Tuning a nanobody against a ribonuclease P protein

The starting design was a nanobody (VHH) set against the protein component of ribonuclease P from Actinomycetota. Every structure and outcome here was computed by a model, with no experimental test. Residues are numbered sequentially along each chain, not by an antibody scheme.

Target: MVFSHGKRCRVGGITVLWAPGHPDEVRVGLVASRRVGKAVVRNRVKRRLRAALMEIDPASGRDYVIVAGRQVAEAPFLTVVGWLRATLGQR

Starting design: EVQLVESGGGLVQTGDSLRLSCAASGSISSFLVEAWFRQAPGKQRELVARVDEDGEVGYADFAKVRFTISRDTAKQTVYLQMSSLRPEDTAVYYCAVLARFRIYWGQGTQVTVSS

Modelled complex:
Amino acid sequence: MVFSHGKRCRVGGITVLWAPGHPDEVRVGLVASRRVGKAVVRNRVKRRLRAALMEIDPASGRDYVIVAGRQVAEAPFLTVVGWLRATLGQR
Amino acid sequence: EVQLVESGGGLVQTGDSLRLSCAASGSISSFLVEAWFRQAPGKQRELVARVDEDGEVGYADFAKVRFTISRDTAKQTVYLQMSSLRPEDTAVYYCAVLARFRIYWGQGTQVTVSS
């Protein structure tokens, strides 16, 4: 499981956890806790992350969990892309 | 469970247009972001265009003027209309879909643009 056997990295408003997954696959879980805000805010955060994620070609063969902080709701889109690029690029 | 099949590639001349299609099997209602990527020989795969769950589109700088991404939810198909093709557009073009828990990739369709 990613939380119990994975690695983690935090940049800005994003924490990414990852572990080995199936070859040729990228599986992604998005988490926005209730501390981020109400449902409307959490849904906005997830939509922004999904759009930003598809700006990047993350390494295949990994399971990712992306945990969003409140900052993701308000930060400029390119800033969110930058946070994802920095975290997903870790080895 | 989900398969993506690209079509519409081929050999064309500089200045030609092509329309790529990506047909999905499975439930399209679970697709959140749909995109086209391309990979030229010896280069890293790069985004061409995406359409997100709100219907907003994003394009790479090289694609903004010449390419159009569109979605037909009734046909479960994503298109890439390419115009004014140039030799540097030669690449394998891949369809990609971010679903709730996973990114799916097609096998790719070759586009070759001769001078």
């Amino acid at each position: 499981m990613v939380f119990s056997h994975g690695k983690r990295c935090r940049v800005g408003g994003i924490t990414v956890l990852w572990a080995p997954g199936h070859p040729d696959e990228v599986r992604v879980g998005l988490v926005a806790s209730r501390r981020v805000g109400k449902a409307v805010v959490r849904n906005r955060v997830k939509r922004r992350l999904r759009a930003a994620l598809m700006e990047i070609d993350p390494a295949s063969g990994r399971d990712y969990v992306i945990v969003a902080g409140r900052q993701v709701a308000e930060a400029p889109f390119l800033t969110v892309v930058g946070w994802l690029r920095a975290t997903l690029g870790q080895r | 469970e989900v398969q993506l099949v690209e079509s519409g590639g081929g050999l064309v001349q500089t200045g030609d247009s092509l329309r790529l299609s990506c047909a999905a099997s499975g439930s399209i209602s679970s697709f959140l972001v749909e995109a086209w990527f391309r990979q030229a020989p010896g280069k890293q795969r790069e985004l061409v265009a995406r359409v997100d769950e709100d219907g907003e589109v994003g394009y790479a700088d090289f694609a903004k003027v010449r390419f159009t991404i569109s979605r037909d939810t009734a046909k479960q198909t994503v298109y890439l209309q390419m115009s004014s093709l140039r030799p540097e557009d030669t690449a394998v073009y891949y369809c990609a879909v971010l679903a709730r828990f996973r990114i799916y990739w097609g096998q790719g369709t070759q586009v070759t643009v001769s001078s």

The nanobody's CDR3 ran along a target strand, with F101 and I103 making backbone hydrogen bonds to the target's V28 and V26. The binder's L32, V33 and L98 rested on a neighbouring helix, around the target's R50 and M54. Five salt bridges completed the interface, from the binder's R45, R50, E53, D54 and R102 to the target's D57, E55, R50, R47 and E25, respectively. Both chains have an R50, so its owner is always given.

1. S30K+L32P+E53D+F101V was predicted to bind much worse than the start, and no reliable pose emerged. Proline may have distorted CDR1 where L32 met the target's R50, and the shorter D53 may have fallen short of that same arginine. The four changes could not be judged separately.

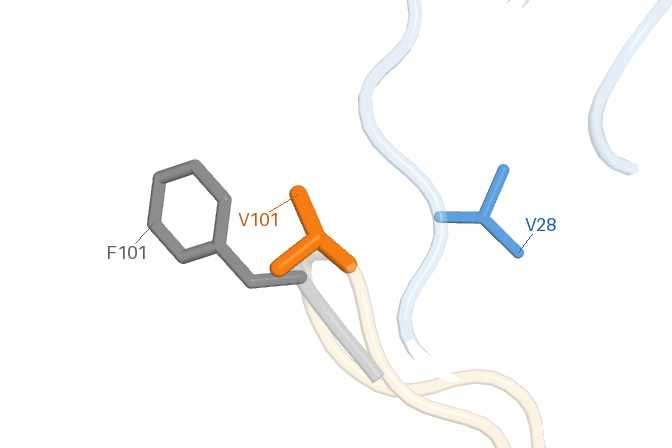
F101V near the target's V28, with the old side chain gray, the new one orange and target residues blue, as in all close-ups. Throughout, dashed lines are the polar contacts of just the one model drawn; the description keeps to bonds found in a majority of the models.

2. With E53N+E56D+I103L, predicted affinity was far lower and the binder's placement was uncertain. E53N removed the charge that had paired with the target's R50, while I103L reshaped a side chain lying on the target's V26 and V28. E56 had made no lasting contact.

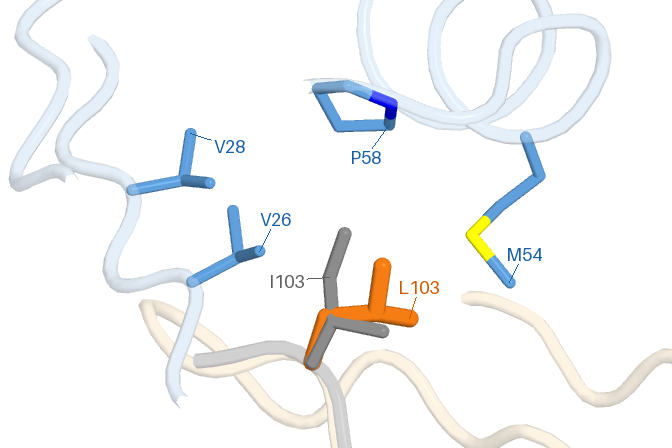
I103L overlaid on the earlier pose, with the target's V26, V28, M54 and P58.

3. L32V+R50H+L98V+R100K was predicted to impair binding severely, leaving no dependable pose. Histidine is shorter than arginine and mostly uncharged, so it probably could not keep the binder's R50 salt bridge to the target's E55. Valine at 98 also offered less bulk to the target helix.

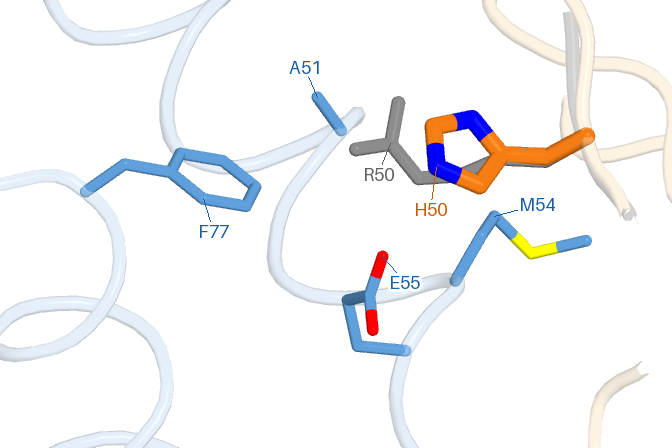
R50H overlaid on the earlier pose, with the target's A51, M54, E55 and F77.

4. E53I+L98K was predicted to be strongly deleterious, and the model could not place the binder with confidence. L98 had nestled against the target's R50, L53 and M54, so lysine would put a positive charge between greasy side chains and an arginine. E53I also gave up a salt bridge.

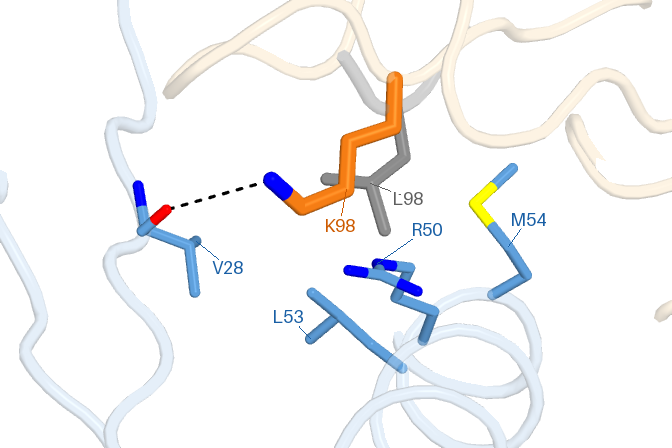
L98K with the target's V28, R50, L53 and M54.

5. V33A+E34M+D52M+F101N was predicted to bind far better and became the running best. In CDR2, D52 had only grazed the target's A51, whereas M52 lay across the target's R50, A51 and M54, a plausible gain from a flexible, nonpolar side chain. A33 kept the contact with M54, N101 kept the backbone bond to V28, and M34 stayed off the target. The binder's E53 and D54 lost their salt bridges, suggesting that those were dispensable. No single change could claim the gain.

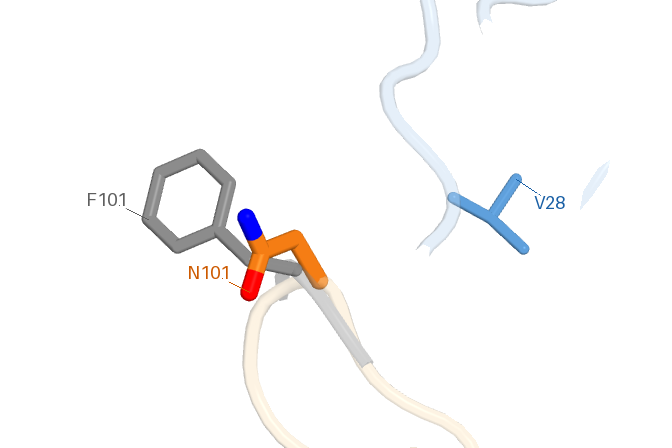
F101N beside the target's V28.

6. For M52Y+L98E+N101M, predicted affinity fell far below the running best, with no trustworthy pose. Glutamate at 98 would press a charge against the target's M54, and a rigid tyrosine may not have fitted where M52 lay along the helix.

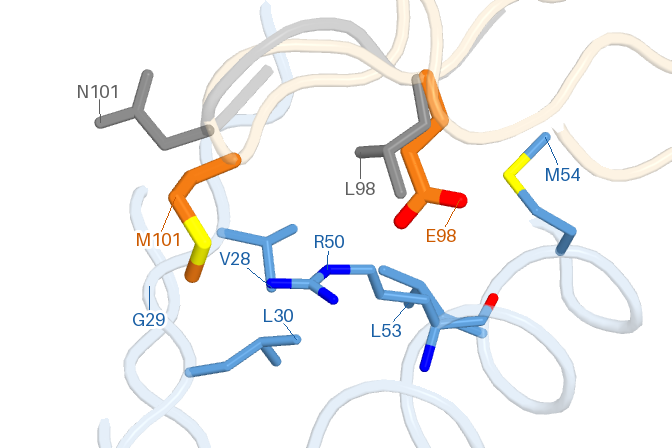
L98E and N101M overlaid on the earlier pose, with the target's V28, G29, L30, R50, L53 and M54.

7. A33F+R50I was predicted to bind much worse, and the pose was unresolved. The binder's R50 had been doing two jobs, touching the target's A51, M54 and F77 while pairing with E55, and isoleucine could not supply the charge. Phenylalanine at 33 may also have crowded the target's M54.

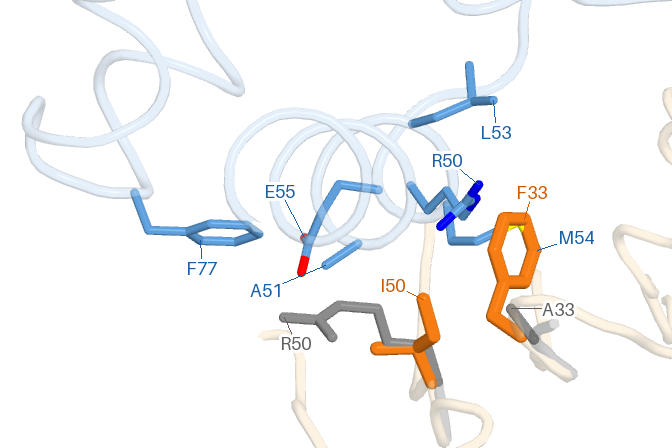
R50I and A33F overlaid on the earlier pose, with the target's R50, A51, L53, M54, E55 and F77.

8. R50W+D54Y+E56I+I103M was predicted to impair binding heavily and gave no credible pose. Three charged CDR2 residues became bulky, uncharged ones. D54 and E56 had only brushed the target, so losing the bridge from the binder's R50 to the target's E55 seemed a likelier cause, though I103M also altered a contact with the target's V26 and L53.

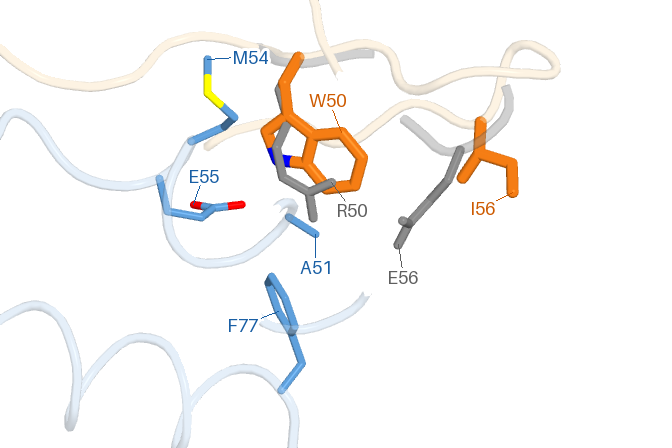
R50W and E56I overlaid on the earlier pose, with the target's A51, M54, E55 and F77.

9. Predicted affinity was much lower for E56G+R102K+I103E, which had no settled pose. I103E put a carboxylate against the target's nonpolar V26 and L53, probably at a cost. Lysine at 102 kept the charge but may not have reproduced the arginine's fit against the target's E25 and R27.

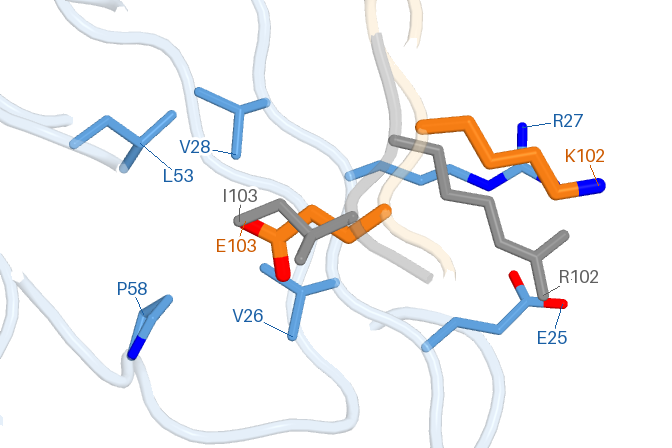
I103E and R102K overlaid on the earlier pose, with the target's E25, V26, R27, V28, L53 and P58.

10. E53N+I103L was predicted to improve binding and became the running best. L103 kept the backbone bond and side-chain contact with the target's V26, and traded L53 for M54 and P58, so leucine's shape may have suited this hollow better. Position 53 was off the target before and after. Both changes had appeared in candidate 2, but with E56D and on the starting design, so their effect apparently depended on context.

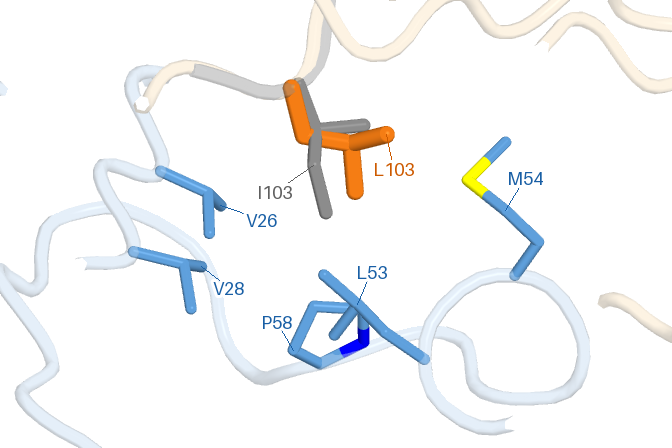
I103L with the target's V26, V28, L53, M54 and P58.

11. R50I+M52K+L98R+R102Q was predicted to be highly deleterious, and no convincing pose was found. It removed the binder's salt bridges to the target's E55 and E25 and put positive charges at two nonpolar contacts beside the target's R50. Any of these could have hurt.

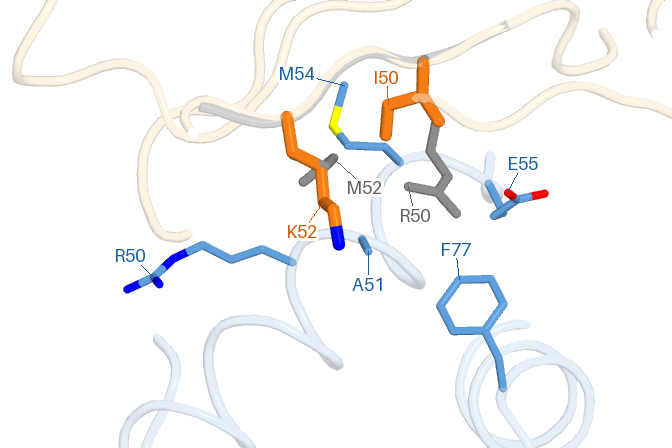
R50I and M52K overlaid on the earlier pose, with the target's R50, A51, M54, E55 and F77.

12. I28S+F31I+R100G had higher predicted affinity and was carried forward as the running best. None of the three positions held a steady target contact before or after, although the binder's framework residue F37 newly touched the target's M54. The contacts did not really explain the gain.

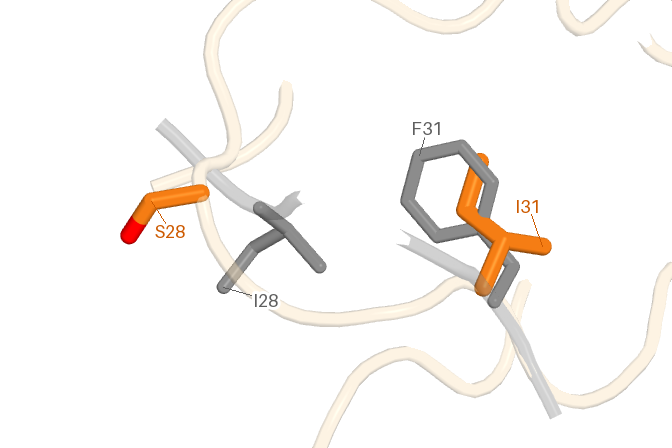
I28S and F31I, with no target residue close enough to be drawn.

13. A33V+N53D was predicted to bind far worse. V33 still touched the target's M54, and D53 and D54 both formed salt bridges with the target's R47. However, the binder's F37 lost the target's E55 and I56, and the binder's R50 lost its packing on E55. The larger valine, or the pull toward R47, may have shifted the binder off that end of the helix.

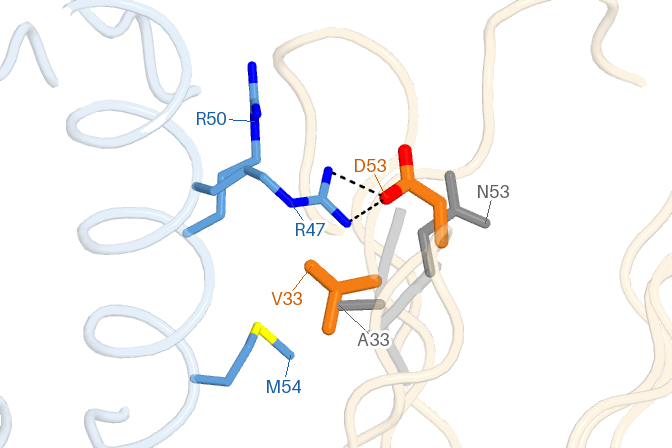
A33V and N53D with the target's R47, R50 and M54.

14. L32P+A96G+L98E+R102Y was predicted to impair binding sharply, with no reliable pose. L32 and A96 had made only glancing contacts, though proline and glycine can disturb a backbone. More directly, L98E put a charge on the target's L53 and M54, and R102Y removed the salt bridge to its E25.

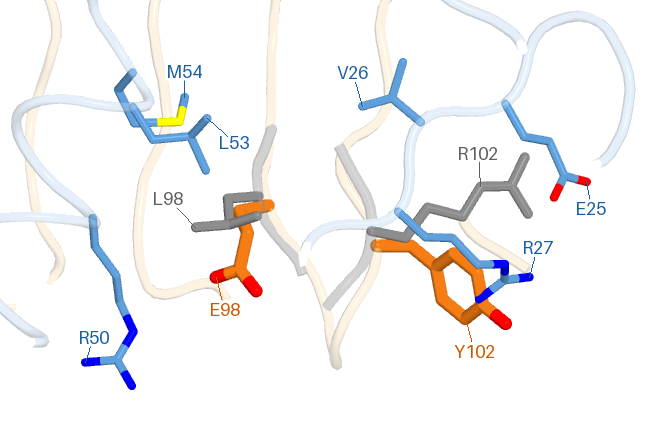
R102Y and L98E overlaid on the earlier pose, with the target's E25, V26, R27, R50, L53 and M54.

15. L32V+N101R was predicted to be neutral, so the running best stayed. Valine skimmed the target's R50 just as leucine had, and R101 kept the hydrogen bond to the target's V28. That bond uses the backbone, which may explain why so different a side chain was tolerated.

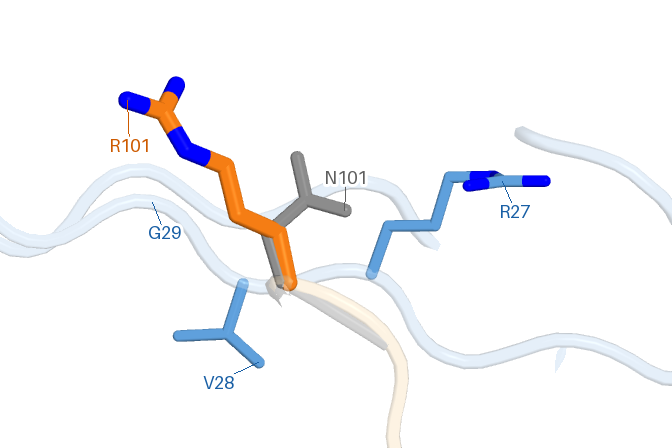
N101R with the target's R27, V28 and G29.

16. S28T+N53D+V57T+N101S left predicted affinity about the same and was not kept. Binder positions 28, 53 and 57 stayed clear of the target, and S101 preserved the backbone bond to its V28. With no evident cost from N53D here, A33V looked the likelier problem in candidate 13.

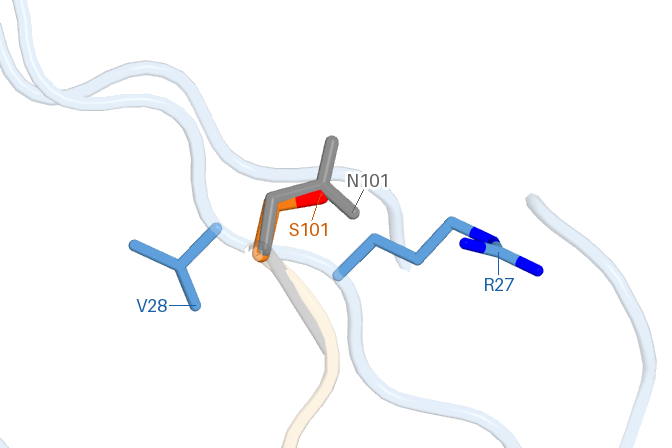
N101S with the target's R27 and V28.

17. D54I+L98V+R102H+L103M was predicted to bind much worse, and its placement was unclear. Three CDR3 contacts changed together. Valine shortened the reach to the target helix, histidine probably weakened the pairing with the target's E25, and methionine replaced the leucine against its V26, M54 and P58.

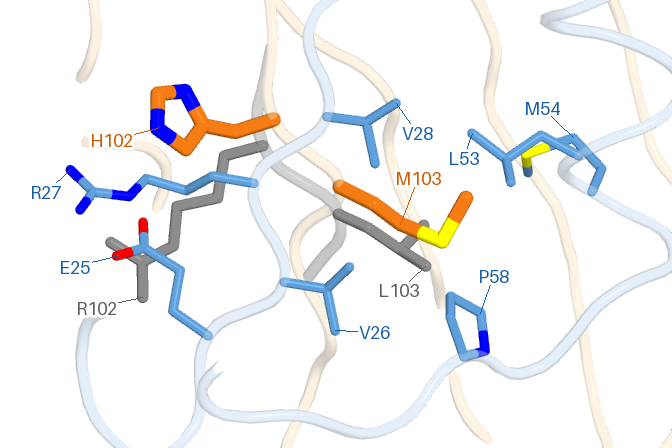
L103M and R102H with the target's E25, V26, R27, V28, L53, M54 and P58.

18. With S29L+L32Y+A33V+N53D, predicted affinity dropped steeply. Y32 and V33 both pressed on the target's R50, and D53 and D54 bridged to its R47. Meanwhile the binder's F37 lost the target's E55 and I56, and the binder's R45 lost its packing on D57. As in candidate 13, new contacts at one end of the helix came with losses at the other.

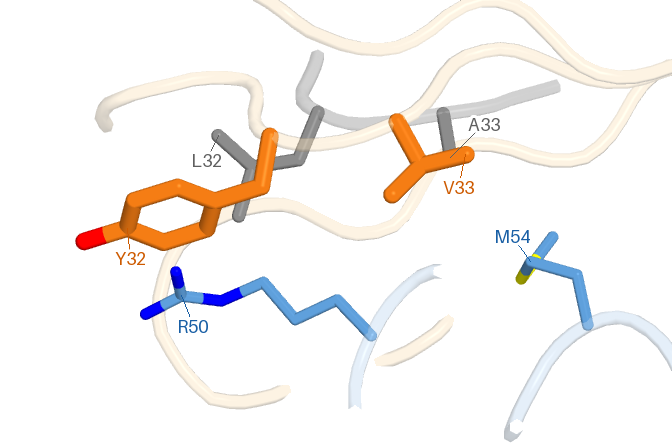
A33V and L32Y with the target's R50 and M54.

19. S28T+S29D+A33V+L103I was predicted to be strongly deleterious. I103 held the target's V26 but lost M54 and P58. V33 reached the target's R50, the binder's D54 again bridged to R47, and the binder's F37 and R50 lost packing on E55. A similar shift had thus followed A33V three times, here without N53D, which implicated valine although it was never tested alone.

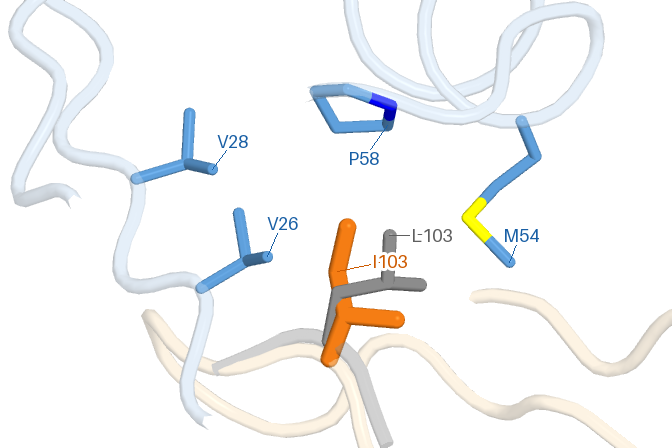
L103I with the target's V26, V28, M54 and P58.

The best design overall was candidate 12, carrying the changes from candidates 5, 10 and 12. It had a confidently modelled interface and was predicted to bind far better than the start.

Final design: EVQLVESGGGLVQTGDSLRLSCAASGSSSSILAMAWFRQAPGKQRELVARVMNDGEVGYADFAKVRFTISRDTAKQTVYLQMSSLRPEDTAVYYCAVLAGNRLYWGQGTQVTVSS

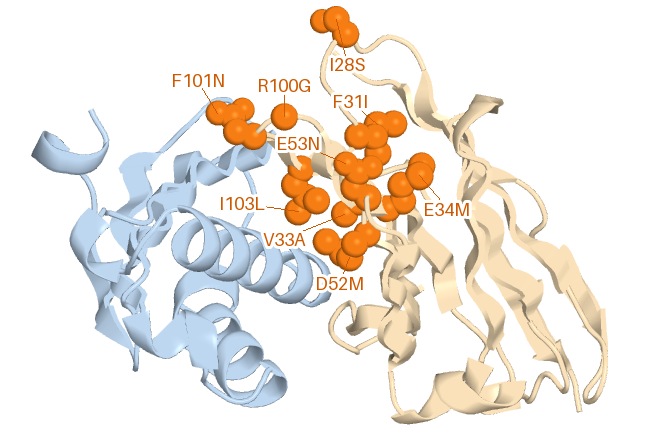
The final complex, with the target pale blue, the binder pale orange and side chains that differ from the start as orange spheres.

The predictions favor a binder that covers the target's M54 and its neighbours with nonpolar side chains: methionine at 52, leucine at 98 and 103, and a small alanine at 33. They also favor arginines at binder positions 45, 50 and 102, facing the target's D57, E55 and E25, with framework residues F37, L47 and W105 resting on the stretch from M54 to D57. CDR3 should keep its backbone bonds to the target's V26 and V28, although position 101 accepted asparagine, arginine or serine.

The predictions argue against charge at binder positions 98 and 103, extra bulk at 33, and replacing L98 or the arginines at 50 and 102. These changes always came with others, so the individual blame is inferred. Salt bridges to the target's R47 look like a poor trade when they come with looser packing around its E55.